# Refining a nanobody against a MarR-type helix-turn-helix protein

The target was an HTH marR-type domain-containing protein from unclassified Candidatus Micrarchaeota.

Target sequence: MDNLRPLLKLKACRSILALKDVTQEWYISKLAGQSEATYVFTTCLVRKLQNLGLVECKPKGRAKIVKLTEKGMSLANSLEDMVKLTKLSANP

Starting nanobody, numbered sequentially along the chain: QVQLQESGGGLVQAGGSLRLSCVASGRLSSDTVMVWFRQAPGKERKFVAAIDDEFIEYAESVKGRFTISRDNAKNTVHLQMNSLKPEDTAVYYCHSIDTGTGLDYWGKGTQVTVSS

Computed backbone of the complex, before any changes:
């Protein structure tokens, strides 16, 4: 339970769900902007997700690109399903 | 406790350069990210650049003009600011973030003024 609570915060859920879009190169400030989160929150979240094996950081020059692992994608899919269950209508 | 002290601000003409320094006193962990933010009068603080042991990130508005670097032996982070524009006028803040604990610390800021 302790590892789950921080991941259920709105900005954390937004960040994890944003990472599902594998066509984007998610550097920290871009992920923060997409998730309506601060840089501080997002960089700490990414460290936590990395420690849990849910994301990996891939170098691009001196920048790092955040990507979901296979385990992270499974979590992201579960979060997406939870979001869909709380809606009155599906969003295609 | 970490204390951060910025220096190197001042008045400069557009097209000029400044080099900011931030000296950390106190204990930093290996999980620390050092960040520069800036705040123009009446506006929110905005991300400028970040550095940790391996990686660097810049705001799009400063890419190619600003360079962040660190000197671990002196516990110091620098921001080399080239091709300065009036839009870069702000108070620049040094910020440390321990990504393991979530503890963060702010410096007092240093004024940068770019005249046209």
């Amino acid at each position: 339970m302790d590892n789950l609570r921080p991941l259920l915060k709105l900005k954390a859920c937004r960040s994890i769900l944003a990472l599902k879009d594998v066509t984007q190169e998610w550097y920290i400030s871009k992920l923060a902007g997409q998730s309506e989160a601060t840089y501080v929150f997002t960089t700490c979240l990414v460290r936590k997700l990395q420690n849990l094996g849910l994301v990996e950081c891939k170098p691009k020059g001196r920048a790092k690109i955040v990507k979901l692992t296979e385990k992270g994608m499974s979590l992201a899919n579960s979060l997406e399903d939870m979001v869909k269950l709380t809606k009155l209508s599906a969003n295609p | 406790q970490v204390q951060l002290q910025e220096s190197g601000g001042g008045l400069v003409q557009a097209g000029g350069s400044l080099r900011l320094s931030c000296v950390a006193s106190g204990r930093l962990s290996s999980d620390t990210v050092m960040v520069w933010f800036r705040q123009a009068p009446g506006k929110e603080r905005k991300f400028v650049a970040a550095i940790d042991d391996e990686f660097i990130e810049y705001a799009e508005s400063v890419k190619g003009r600003f360079t962040i670097s660190r000197d671990n032996a002196k516990n110091t982070v620098h921001l080399q600011m080239n091709s300065l524009k009036p839009e870069d006028t702000a108070v620049y803040y040094c910020h440390s973030i321990d990504t393991g604990t979530g503890l963060d610390y702010w410096g007092k800021g240093t004024q940068v003024t770019v005249s046209s």

All structures and binding outcomes here were computed, and none was measured.

## Round 1

Carrying Ile97 to Trp in CDR3, the binder was predicted to bind far more weakly than the starting design. Ile97 had rested against the target's helical residues Val40 and Thr43, whereas the variant could not be placed reliably. The indole ring was probably too bulky for that spot.

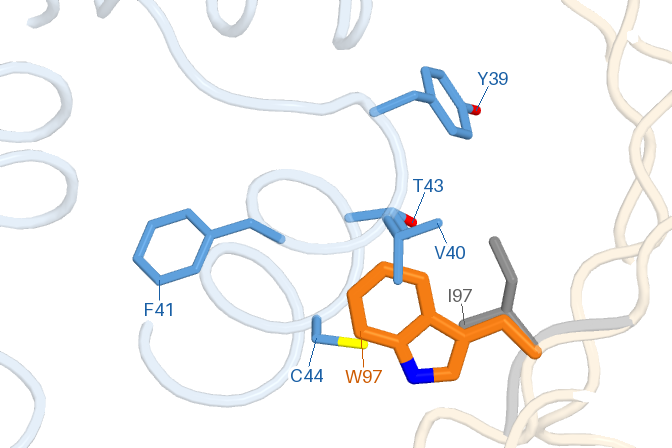
Ile97 to Trp laid onto the earlier pose, with the old side chain gray, the new one orange, and target residues including Val40 and Thr43 blue. These views use one predicted model apiece and draw its polar contacts as dashes; some don't hold up in repeat predictions, and the text doesn't count them.

## Round 2

Checked computationally, Ile56 to Thr with Glu57 to Asp looked like an upgrade, and this CDR2 variant became the current lead. Thr56 kept the backbone hydrogen bond to target Arg62 but lost isoleucine's packing there. Asp57 preserved hydrogen bonds to the target's Ile28 and Ser29 backbone and Ser29 side chain, while trading packing against Ile28 for Tyr39.

The binder's framework residues Glu60 and Lys63 also gained hydrogen bonds to target Tyr27. The shorter acid may have drawn the framework closer, though neither replacement was tested alone.

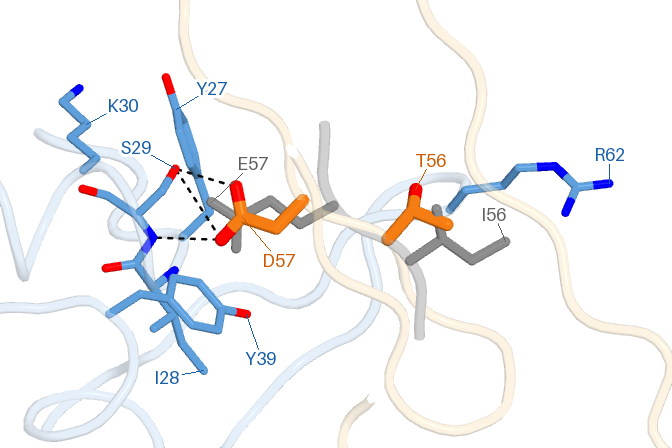
Ile56 to Thr and Glu57 to Asp, with target Tyr27, Ile28, Ser29, Tyr39 and Arg62.

## Round 3

Phe55 to His with Thr99 to Ile seemed highly unfavorable to predicted binding. Phe55 had lain against target Pro59, Ala63 and Lys64, and Thr99 against target Thr43 and Arg47. No dependable binding mode emerged, and either replacement could have been responsible.

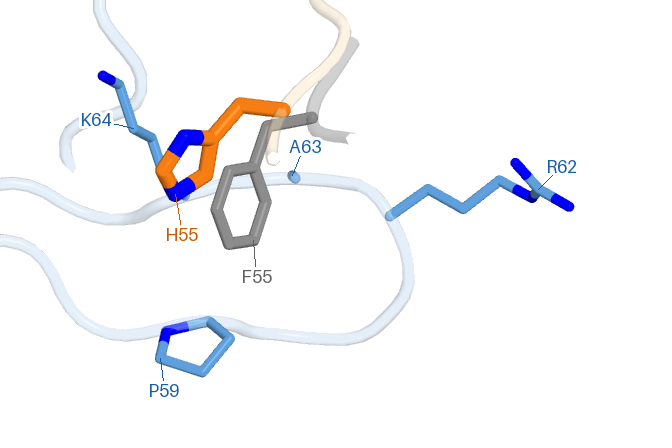
Phe55 to His on the earlier pose, beside target Pro59, Ala63 and Lys64.

## Round 4

With Asp57 to Phe and Tyr58 to Ser, the modelled interaction was far weaker than the current lead's. Both original residues had hydrogen-bonded to target Ser29, Tyr58 through a backbone contact, and the variant's placement was uncertain. Phenylalanine cannot accept hydrogen bonds as a carboxylate does, which plausibly contributed.

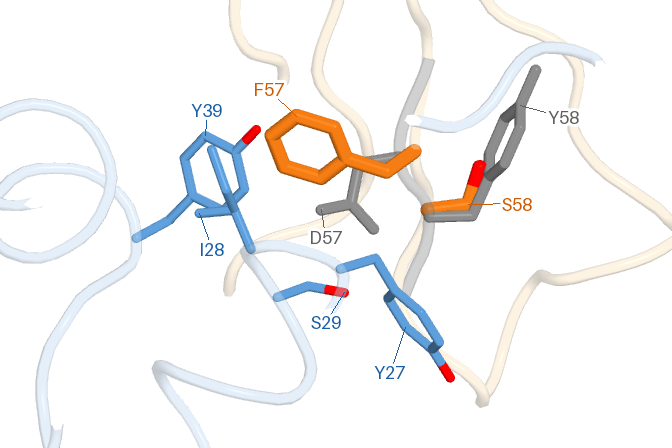
Asp57 to Phe and Tyr58 to Ser on the earlier pose, near target Ile28, Ser29 and Tyr39.

## Round 5

Ser30 to Asp with Asp57 to Glu looked like a downgrade in the model. Position 30, in CDR1, had no consistent target contact either way. Glu57 kept the hydrogen bonds to target Ile28 and Ser29 but left Tyr39, and the framework's bonds to target Tyr27 vanished. This mirrored round 2, suggesting that the acid's length mattered.

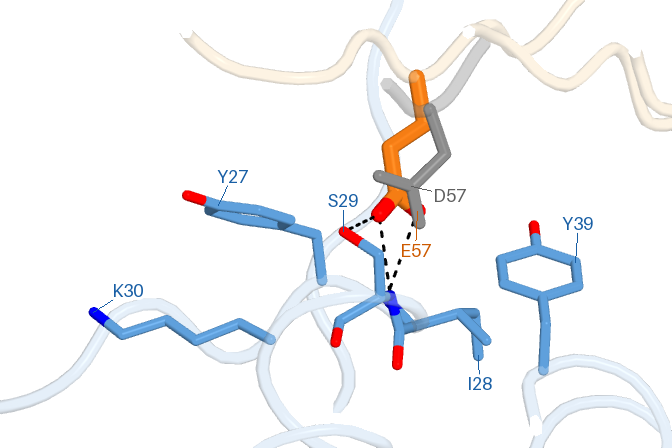
Asp57 to Glu, with target Tyr27, Ile28, Ser29 and Tyr39.

## Round 6

Placed in the current lead, Ile97 to Val seemed inconsequential for predicted binding and was not kept. Both side chains touched target Val40, so isoleucine's extra carbon apparently added little.

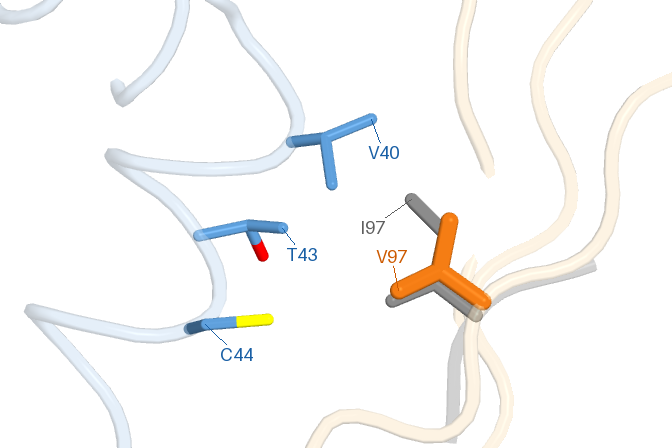
Ile97 to Val, facing target Val40, Thr43 and Cys44.

## Round 7

Carrying Ile97 to Met, the binder formed a weaker predicted interaction than the current lead. Methionine reached beyond target Val40 to Thr43 and Cys44, so lost contacts did not explain the result. Holding its flexible, unbranched chain in place may have carried a cost.

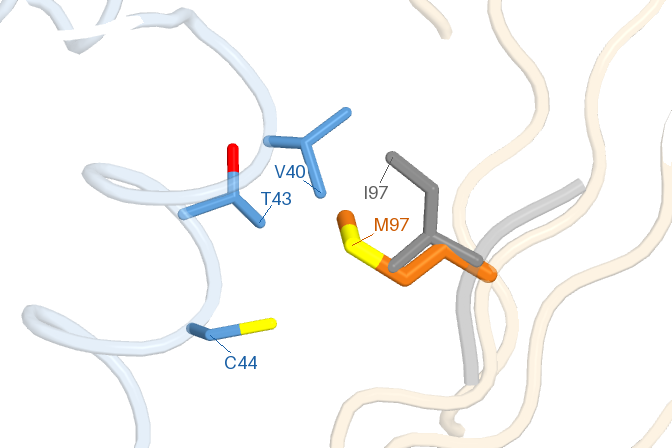
Ile97 to Met, beside target Val40, Thr43 and Cys44.

## Round 8

Once modelled, Phe55 to Asp with Asp57 to Thr looked like a severe downgrade. No convincing complex formed. The pair removed both the ring covering target Pro59, Ala63 and Lys64 and the carboxylate holding target Ile28 and Ser29, and their effects could not be separated.

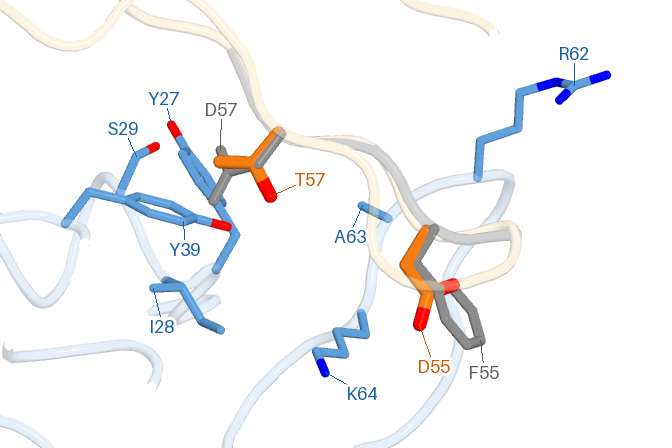
Phe55 to Asp and Asp57 to Thr on the earlier pose, near target Ser29, Tyr39 and Lys64.

## Round 9

Asp52 to Tyr with Ile97 to Ser appeared very unfavorable to computed binding. Asp52 had formed a salt bridge with target Lys64, while Ile97 covered target Val40. The variant had no reliable orientation, perhaps because tyrosine lacks the charge and serine offers little hydrophobic surface.

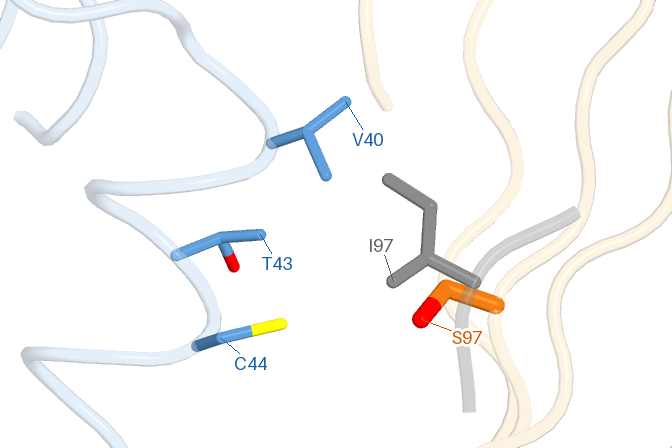
Ile97 to Ser on the earlier pose, facing target Val40, Thr43 and Cys44.

## Round 10

With Phe55 to Gly alone, predicted binding was far weaker than the current lead's. Glycine left no side chain to lie across the target's strand residues Pro59, Ala63 and Lys64, and the binder's position became uncertain. This pointed to the ring as an anchor.

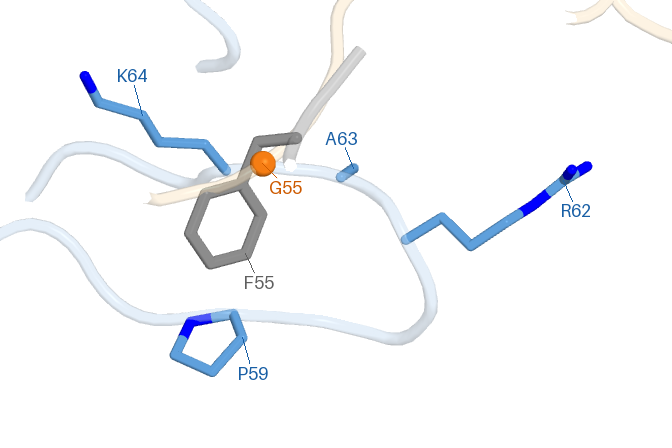
Phe55 to Gly, with target Pro59, Ala63 and Lys64.

## Round 11

In the calculations, Ile97 to Leu looked like a wash, so isoleucine stayed. Leucine added target Thr43 and Cys44 to the Val40 contact, just as methionine had, yet without the penalty. Side-chain shape apparently mattered more than reach.

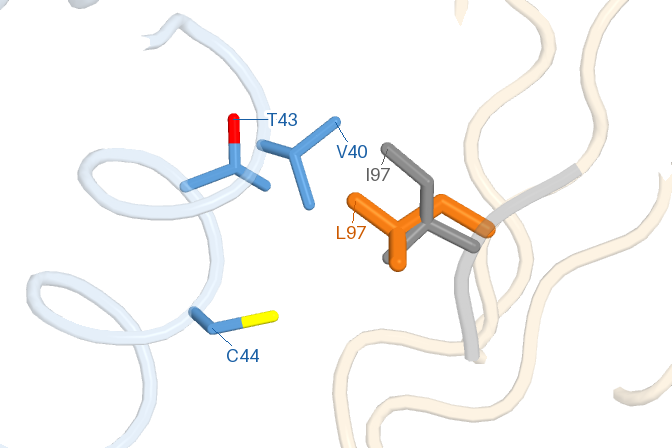
Ile97 to Leu, against target Val40, Thr43 and Cys44.

## Round 12

Asp57 to Phe with Thr99 to His seemed strongly unfavorable to modelled binding. Asp57 had bonded to target Ile28 and Ser29, and Thr99 had touched target Thr43 and Arg47. As in round 4, no trustworthy arrangement emerged, casting suspicion on the shared Phe57 without clearing His99.

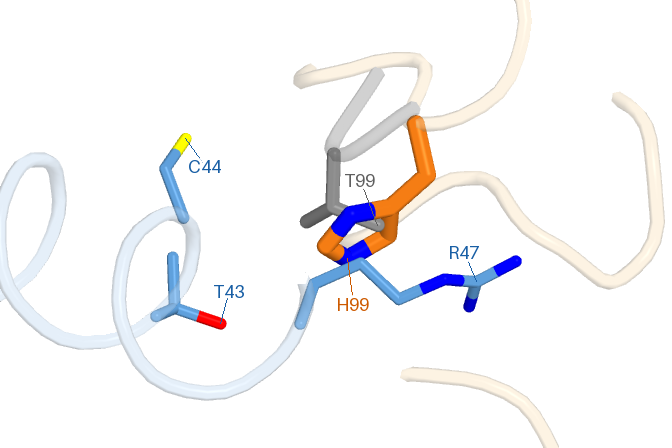
Thr99 to His on the earlier pose, near target Thr43, Cys44 and Arg47.

## Round 13

Carrying Asp57 to Glu and Ile97 to Phe, the binder was predicted to bind far more weakly than the current lead. Its contacts could not be assigned with confidence. A ring may have crowded the helix around target Val40, as suspected for tryptophan, while the longer acid may have fitted less well beside target Ser29.

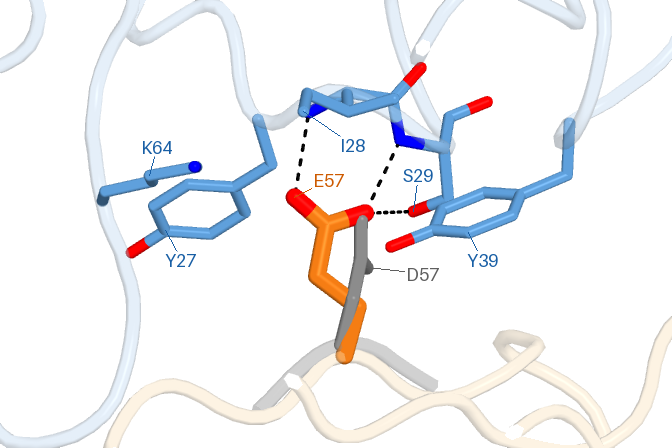
Asp57 to Glu, beside target Tyr27, Ile28, Ser29 and Tyr39.

## Round 14

Checked computationally, Leu103 to Lys with Asp104 to Glu looked like an upgrade, and both joined the current lead. Neither CDR3 position had made steady contact before. Lys103 still made none, and Glu104 only grazed target Val40. However, the binder's Ile97 and Thr99 both gained packing against target Cys44, suggesting that the loop had settled differently.

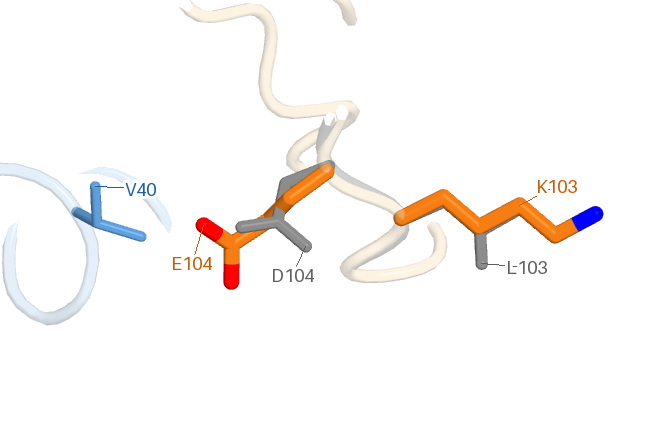
Leu103 to Lys and Asp104 to Glu, with target Val40.

## Round 15

In the current lead, Phe55 to His with Asp57 to Phe seemed deeply unfavorable to predicted binding. The model found no clear way to seat the variant. A smaller, more polar ring may have covered target Pro59, Ala63 and Lys64 poorly, but losing Asp57's hydrogen bonds could have sufficed.

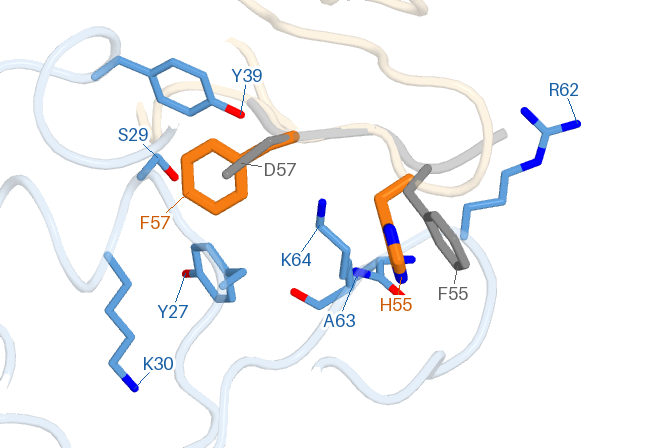
Phe55 to His and Asp57 to Phe on the earlier pose, near target Ser29, Tyr39 and Lys64.

## Round 16

With Asp57 to Glu and Glu104 to Asp, the computed interaction was far weaker than the current lead's. Glu57 again left target Tyr39, while Asp104 still brushed target Val40. The binder's Lys63 lost its bond to target Tyr27, and its Ile97 and Thr99 came off target Cys44. New packing by Phe55 on target Arg62 and Ile97 on target Thr43 evidently did not compensate.

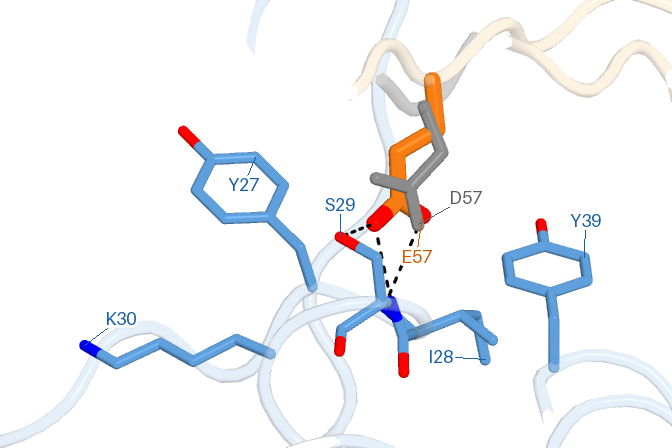
Asp57 to Glu, among target Tyr27, Ile28, Ser29 and Tyr39.

## Round 17

In the model, Asp53 to Arg looked like an upgrade and was kept. Neither side chain at this CDR2 position consistently touched the target, so direct contacts did not explain the gain. An effect on loop shape or charge balance was possible.

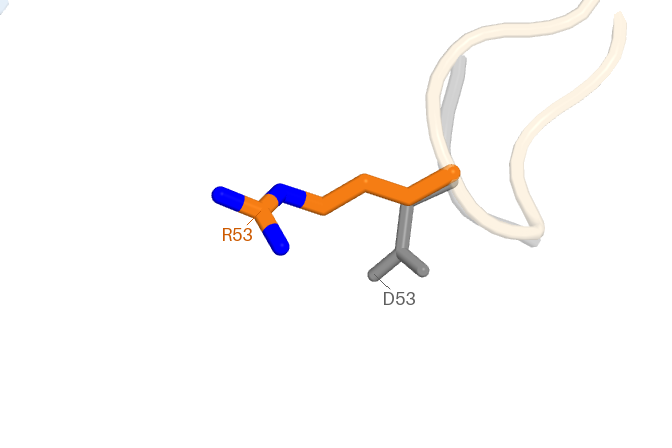
Asp53 to Arg, with no target residue close enough to draw.

## What this target wants

The best design carried Asp53 to Arg, Ile56 to Thr, Glu57 to Asp, Leu103 to Lys and Asp104 to Glu. It was predicted to bind far better than the start, with a confidently modelled interface.

Final sequence: QVQLQESGGGLVQAGGSLRLSCVASGRLSSDTVMVWFRQAPGKERKFVAAIDREFTDYAESVKGRFTISRDNAKNTVHLQMNSLKPEDTAVYYCHSIDTGTGKEYWGKGTQVTVSS

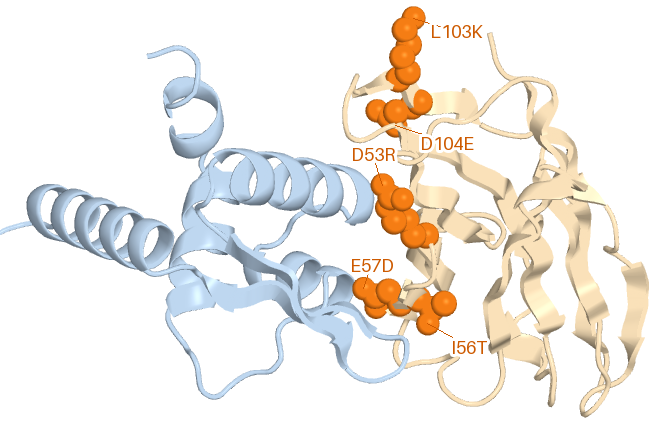
The final complex, with the target pale blue, the binder pale orange, and side chains that differ from the start as orange spheres.

The predictions favor two CDR2 anchors: phenylalanine at 55, lying across target Pro59, Ala63 and Lys64, and a short acid at 57, hydrogen-bonding to target Ile28 and Ser29. Along the target's helix, they favor a branched aliphatic residue at binder position 97, where Ile, Val and Leu fared alike. The nearby Thr99 ended up packing against that helix and hydrogen-bonding to target Arg47.

Around these, the binder's Asp31 and Asp52 paired with target Arg47, and Asp52 also with target Lys64. The binder's Val35, Phe47 and Ala50 surrounded target Tyr39, its Phe37 and His95 met target Val40, and its Glu60 and Lys63 bonded to target Tyr27. The predictions also favor Arg53 and the Lys103 and Glu104 pair in the binder, despite little direct contact.

They argue against stripping the side chain from position 55 or putting Trp or Met at 97. Glu, Phe and Thr at 57 also look best avoided, although that evidence came entirely from paired replacements.